# Side-chain requirements for a nanobody against a Phaeodactylibacter nucleotidyl transferase domain protein

The target is a polymerase nucleotidyl transferase domain-containing protein from Phaeodactylibacter, possibly represented here by a single domain. The binder is a 122-residue nanobody (VHH).

Target sequence: MEHSIFETNRTALQSICEKYRVSKLFAFGSVTTARFDYDKSDLDLMVELEHMPPIQKGEYLMAIWNELEQLFGRKVDLLTDQPIQNPYFRSEVFSTRQLIFDGQRKEVSC

Starting nanobody: EVQLQASGGGLVQAGGSLRLSCAASGSNLVVYAMAWYRQSPGKERELVAKSTATFTRYADSVKGRFTISNDAAKNTVDLQMNSLKPEDTAVYYCNADYFVITDDDVIMGKVWGQGTQVTVSS

This is the structural model for those sequences.
């Protein structure tokens, strides 16, 4: 995603992800396509956090969601790494998702 | 185990007001967002208003007339509907995005309420 909304906000996005111990952040859906409407489209994101106690995980997920909406100035639909029950939605997510932030790995796996 | 209970619908004359209320219940429940949708006869379900801790969104057709408000401590959301028009006649559904915090993990979910009829007479 060259010149993407994520590249434009790289420094702030990295700061948020480090602050809340994000291990991976993915984008999916329309933002990963040429059809993304910069004026109207919601952002579809999927987040994985480092291991932490559940109460802290819940607090961090709420804080991340809040700060991502402030950063991008639009509604964010946020998913976690739990299993997706709807098979059509699951297929859309996994067929379109793109890694945006990797907090725990170098890009060794390529 | 997570349930939404909605109330406040009914019949009102054009120009009148109604207030819808929706409460989410469940053990160890944390609500991220609550929203109101509506479905008019012969139309698809549409977002009316959505509220998060930092972001509020309204359908263009209701801006300036409807106000969404939430009480995160009680996991409730209200929709104040003023200056009602016959076109606002619909079944109104509340919706919540939530987490349940268990001993082992955080489980994310989404839940819909049963719907409440709002009818605006001319």
């Amino acid at each position: 995603m060259e010149h993407s909304i994520f590249e434009t906000n790289r420094t702030a996005l990295q700061s948020i992800c480090e602050k809340y111990r994000v291990s991976k952040l993915f984008a999916f859906g329309s933002v990963t396509t040429a059809r993304f409407d910069y004026d109207k489209s919601d952002l579809d994101l999927m987040v994985e956090l480092e291991h932490m106690p559940p109460i802290q995980k819940g607090e961090y997920l709420m804080a991340i969601w809040n700060e991502l909406e402030q950063l991008f100035g639009r509604k964010v639909d946020l998913l976690t790494d739990q299993p997706i029950q709807n098979p059509y939605f699951r297929s859309e997510v996994f067929s379109t998702r793109q890694l945006i932030f990797d907090g725990q790995r170098k890009e060794v796996s390529c | 185990e997570v349930q939404l209970q909605a109330s406040g619908g009914g019949l009102v004359q054009a120009g009148g007001s109604l207030r819808l209320s929706c409460a989410a219940s469940g053990s160890n429940l944390v609500v991220y967002a609550m929203a109101w949708y509506r479905q008019s006869p012969g139309k698809e379900r549409e977002l009316v208003a959505k509220s998060t801790a930092t972001f509020t969104r309204y359908a263009d057709s209701v801006k300036g007339r409807f106000t969404i408000s939430n009480d995160a401590a009680k996991n409730t959301v209200d929709l104040q509907m003023n200056s009602l028009k016959p076109e606002d006649t619909a079944v109104y559904y509340c919706n919540a995005d939530y987490f349940v915090i268990t001993d082992d993990d955080v489980i994310m979910g989404k839940v819909w309420g049963q719907g409440t009829q709002v009818t605006v007479s001319s």

The target site comprises a helical stretch from P54 to Q70 and nearby loop and strand residues between R74 and Q82. Numbering is sequential along each chain and follows no antibody scheme. All structures and effects on binding are computed predictions, not measurements. Each step mutates the best design so far, termed the parent.

## 1. Y32L/F55L/M108Q

The binder is modified through Y32L/F55L/M108Q, and its predicted affinity holds about steady. In CDR1, L32 retains the tyrosine's packing on target M62 and W65. In CDR2, L55 rests against target E69 and R74, whereas phenylalanine only grazes E69. In CDR3, Q108 hydrogen-bonds to the backbone of target L78 and T80 but lacks the methionine's backbone bond to Q82. Gains and losses may cancel, and the parent is retained.

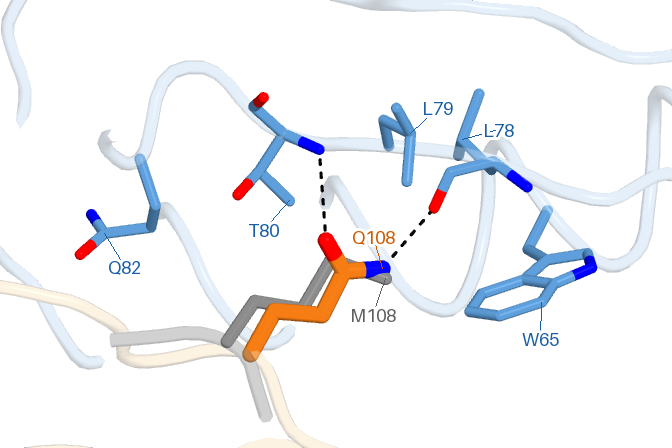
M108Q beside target W65, L78, T80 and Q82, with the old side chain gray, the new one orange and target residues blue. These views use one predicted model apiece and draw its polar contacts as dashes; a bond that most other predictions lack is treated as absent in the text.

## 2. N28G

Adding N28G should make little difference to binding. Neither residue at this CDR1 position holds a stable contact with the target, which probably explains the tolerance. The mutation is not kept.

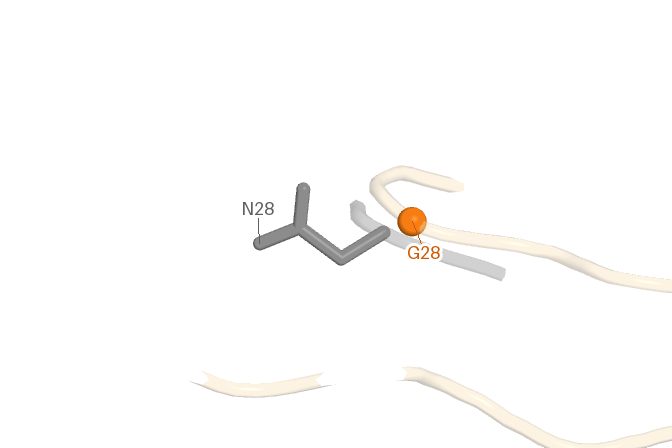
N28G, with no target residue near enough to draw.

## 3. R57N/F99H/D105T

The expectation is that R57N/F99H/D105T greatly weakens binding. The variant cannot be placed reliably on the target and is discarded. In the parent, CDR2 residue R57 only brushes target K75, while in CDR3, F99 packs against L61 and D105 forms a salt bridge with K57. Losing either hydrophobic packing or charge pairing could be responsible.

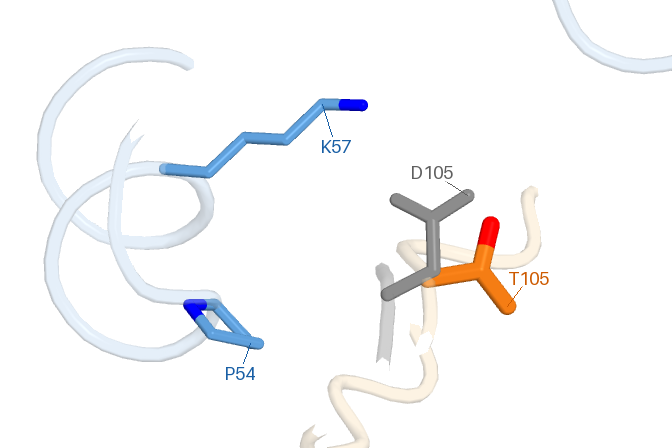
D105T overlaid on the parent's pose, near target P54 and K57.

## 4. D103T

With D103T, computed affinity stays about level. The CDR3 aspartate makes only marginal contact with target P54, and threonine finds no consistent partner, suggesting a peripheral position. The parent stands.

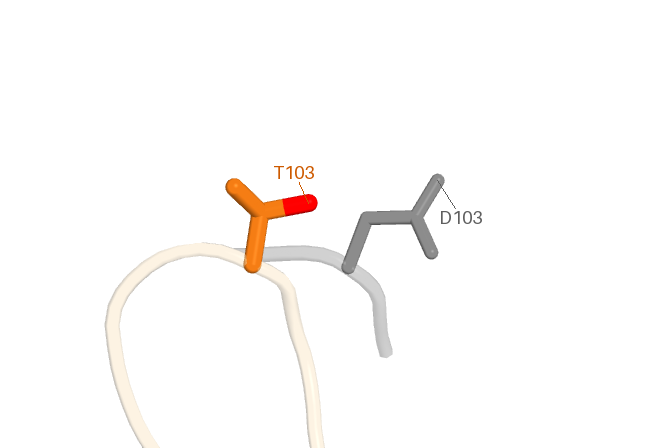
D103T, with the parent overlaid on the new pose and no target residue in range.

## 5. M108Q

Adding M108Q alone should tighten binding. Like methionine, glutamine packs against target T80 and makes a backbone hydrogen bond to Q82, but its amide also bonds to the backbone of L78 and T80. This stretch of target backbone appears to reward a polar partner. Elsewhere, binder Y32 gains packing on target E69, and binder K50 a salt bridge to it. The variant becomes the parent, and its gain suggests that the companion mutations in step 1 offset the benefit.

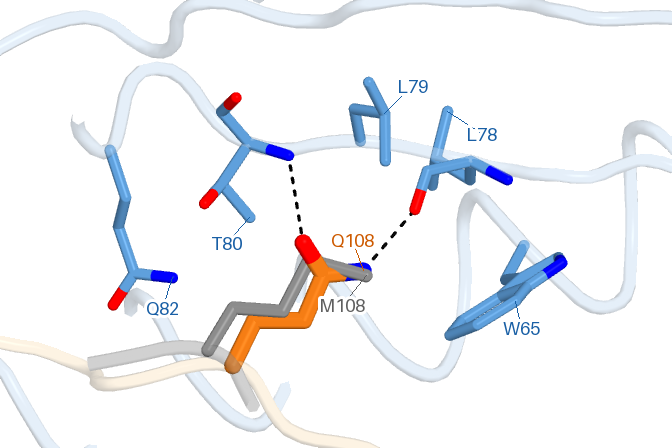
M108Q with target W65, L78, L79, T80 and Q82.

## 6. V106E

V106E is predicted to weaken binding severely. The CDR3 valine nestles among target P54, K57, G58 and L61, whereas the variant has no dependable pose and is dropped. Burying a carboxylate on this largely nonpolar patch probably costs more than nearby K57 can repay.

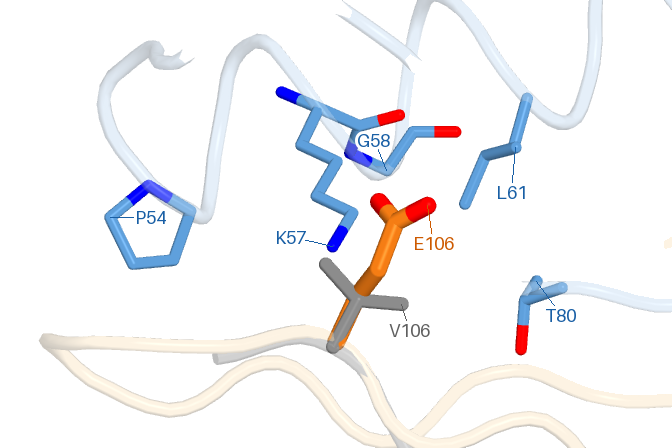
V106E overlaid on the parent's pose, among target P54, K57, G58 and L61.

## 7. Y32W/T54P/Q108E

When the binder is altered through Y32W/T54P/Q108E, its modelled affinity falls sharply. No reliable complex emerges, so the parent remains. Tryptophan removes the hydroxyl available to target E69, proline cannot reproduce the CDR2 threonine's hydrogen bond to target Q70, and glutamate cannot donate to backbone carbonyls as glutamine can. Their individual effects are unresolved.

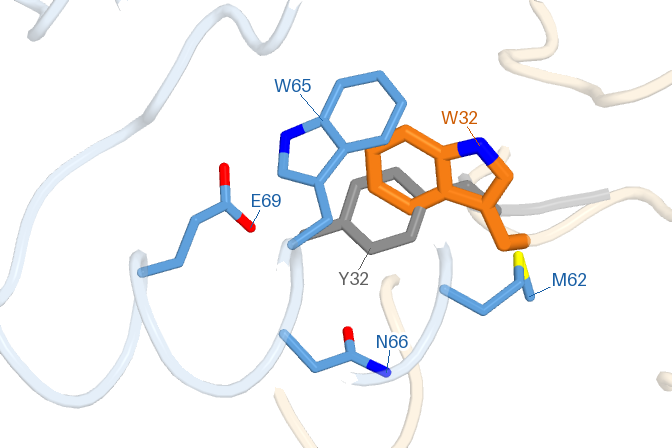
Y32W overlaid on the parent's pose, facing target M62, W65, N66 and E69.

## 8. Y32R

Introducing Y32R should make binding weaker. Tyrosine lies across target M62, W65, N66 and E69 and hydrogen-bonds to E69. Arginine forms a salt bridge with E69 and bonds to the W65 backbone, but packs only against M62 and W65. Binder T54 also loses its bond to target Q70. Charge pairing apparently fails to make up for these losses, and tyrosine stays.

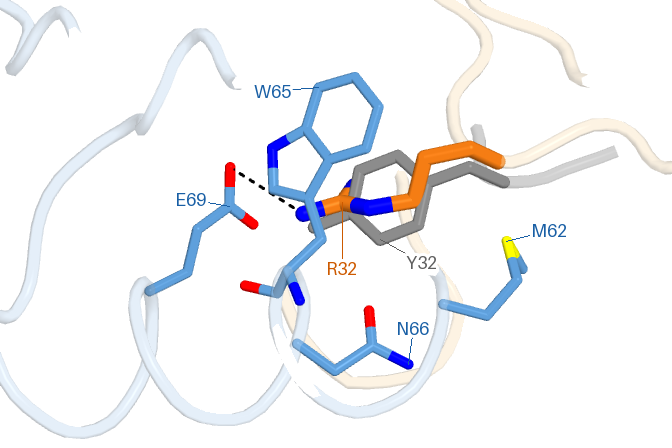
Y32R against target M62, W65, N66 and E69.

## 9. Y32K/D103Y/I107V

The prediction for Y32K/D103Y/I107V is much weaker binding. Like arginine, lysine pairs with target E69 but covers less of the helix. The links from binder K50 to E69 and from binder T54 to Q70 disappear. CDR3 positions 103 and 107 still only skim target P54 and Q82, respectively. The contact changes center on position 32, although this step does not isolate its effect. Nothing is carried forward.

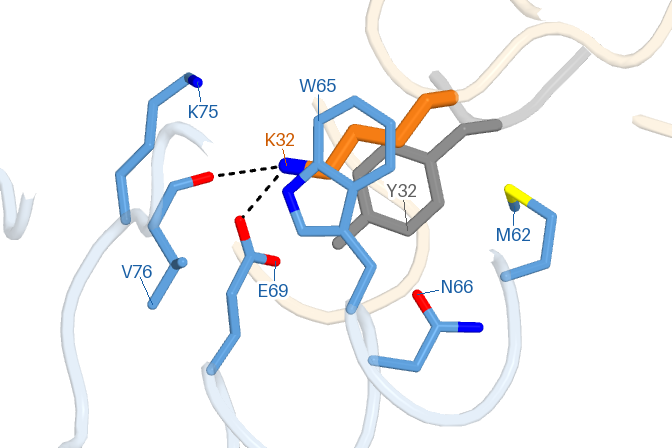
Y32K near target M62, W65, N66, E69 and K75.

## 10. V30L

With V30L, predicted affinity rises. Valine at this CDR1 position contacts target M62, and the longer leucine also reaches G58, plausibly filling space that glycine leaves open on the helix. Binder R57 gains a salt bridge to target D42, and Q108 a further hydrogen bond to T80. Binder K50 trades its E69 salt bridge for packing on K75, while T54 loses its Q70 bond, so the benefit may be partly indirect. This variant is the new parent.

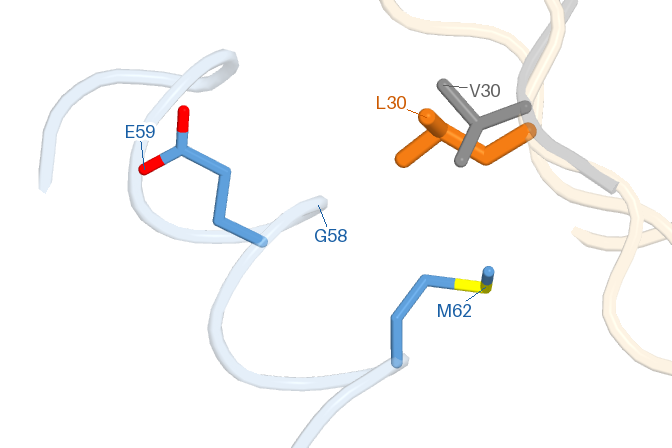
V30L beside target G58, E59 and M62.

## 11. F99V

Adding F99V should make binding far weaker. The phenylalanine ring spans target L61, M62 and W65, whereas valine reaches only M62. Binder Q108 also loses its new bond to T80, although K50 regains its bridge to E69. Valine seems too small for this hydrophobic surface and is rejected.

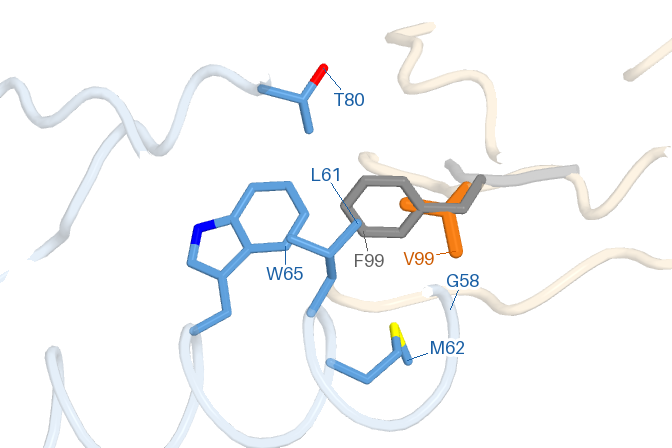
F99V facing target G58, L61, M62 and W65.

## 12. A53P/F55L/R57S

A53P/F55L/R57S, all in CDR2, is expected to strengthen binding. Proline settles against target N66, which alanine scarcely reaches. Leucine retains the phenylalanine's contacts with target E69, R74 and K75 but not G73, and serine gives up the D42 salt bridge. Binder Y32 and T54 both gain hydrogen bonds to the N66 backbone, and T54 now packs against E69. The loop may fit the helix better, but no single mutation can be credited. All three enter the parent.

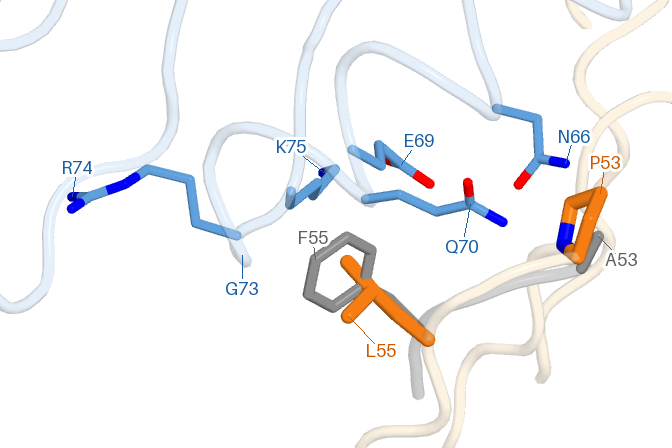
F55L and A53P with target N66, E69, G73, R74 and K75.

## 13. L30V/Y32N/Q108M

Modifying the binder through L30V/Y32N/Q108M lowers its computed affinity steeply. Valine hardly reaches target M62, and asparagine keeps only M62 among the tyrosine's partners. Methionine packs against target L61, W65, L78 and T80 but lacks the glutamine's side-chain hydrogen bonds. CDR2 also loses bonds to N66 and E69. New salt bridges, from binder K50 to E69 and K110 to D77, evidently do not compensate. The variant, which reverses two earlier gains, is discarded.

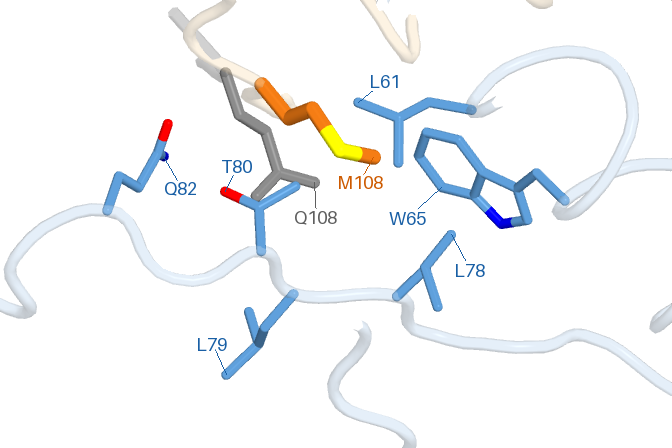
Q108M among target L61, W65, L78, T80 and Q82.

## 14. T52F

Introducing T52F should weaken binding substantially. The CDR2 threonine packs against target E69 and hydrogen-bonds to it. Phenylalanine contacts E69 and K75 but offers no donor, probably leaving the carboxylate covered and short of a partner. Binder Y32 and T54 also lose their bonds to the N66 backbone. The parent is unchanged.

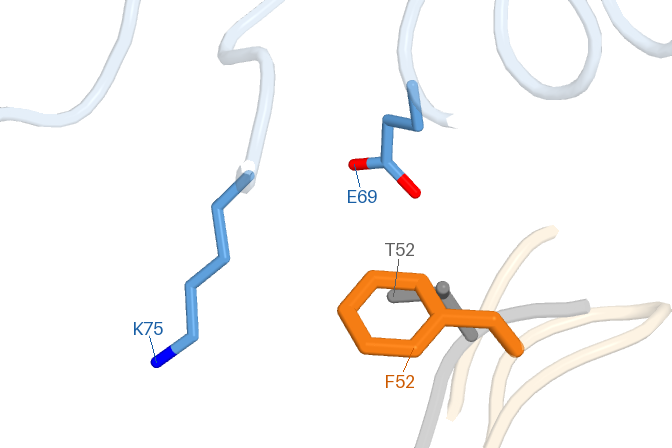
T52F beside target E69 and K75.

## 15. T52H

T52H is predicted to leave binding about the same. Histidine contacts target E69 and K75 as phenylalanine does, yet preserves the hydrogen bond to E69. Binder T54 loses its N66 backbone bond and E69 packing, and L55 its R74 contact. Taken with step 14, this suggests that hydrogen bonding matters more here than small size. Threonine is retained.

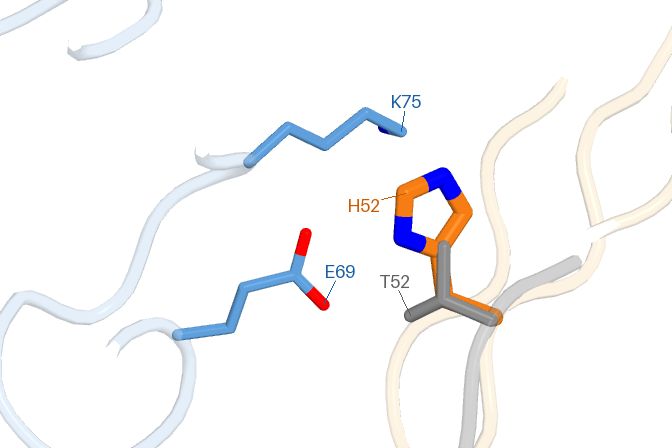
T52H beside target E69 and K75.

## 16. Q108Y

With Q108Y, modelled affinity falls. Tyrosine leans on target W65 and keeps the backbone bond to Q82, but forfeits the hydrogen bonds to L78 and T80. As with methionine, packing seems a poor substitute for the amide, and the mutation is not adopted.

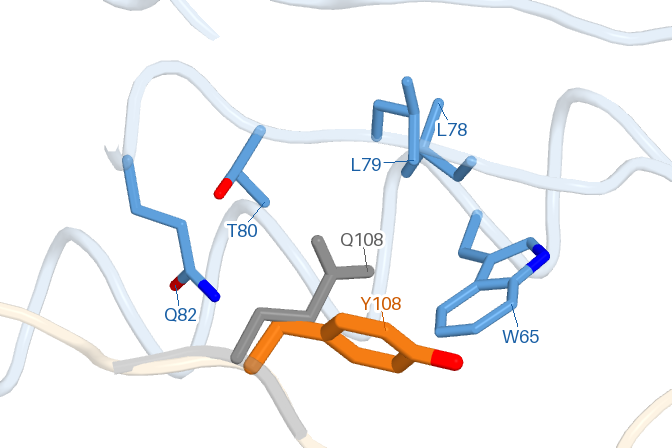
Q108Y with target W65, L78, T80 and Q82.

## The resulting design and the target's preferences

The best design is that of step 12, which carries V30L/A53P/F55L/R57S/M108Q. It has a confidently modelled interface and is predicted to bind far better than the starting nanobody.

Final sequence: EVQLQASGGGLVQAGGSLRLSCAASGSNLLVYAMAWYRQSPGKERELVAKSTPTLTSYADSVKGRFTISNDAAKNTVDLQMNSLKPEDTAVYYCNADYFVITDDDVIQGKVWGQGTQVTVSS

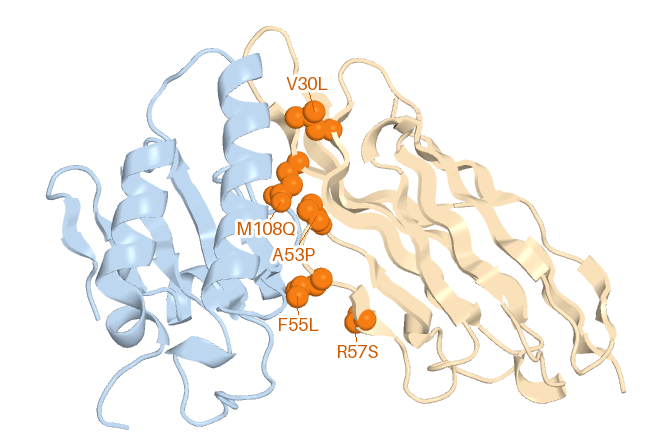
The final complex, with the target pale blue, the binder pale orange and side chains that differ from the start as orange spheres.

Along the target helix from P54 to W65, the predictions favor ample hydrophobic coverage: leucine at binder position 30, a large ring at 99 and nonpolar valine at 106. Binder I101 adds packing and D105 pairs with target K57, although neither is tested alone.

Around target N66 and E69, they favor packing combined with hydrogen bonding, supplied by binder Y32, threonine or histidine at 52, and T54. The CDR2 combination of P53, L55 and S57 is supported only as a set. At the backbone of target L78 and T80, the neutral amide of Q108 is preferred to methionine or tyrosine.

The predictions disfavor a smaller side chain at 99, an acid at 106, a nonpolar ring at 52, and exchanging Y32 for a basic residue, even when that creates a salt bridge. The changes tried alone at peripheral positions 28 and 103 offer no clear predicted gain.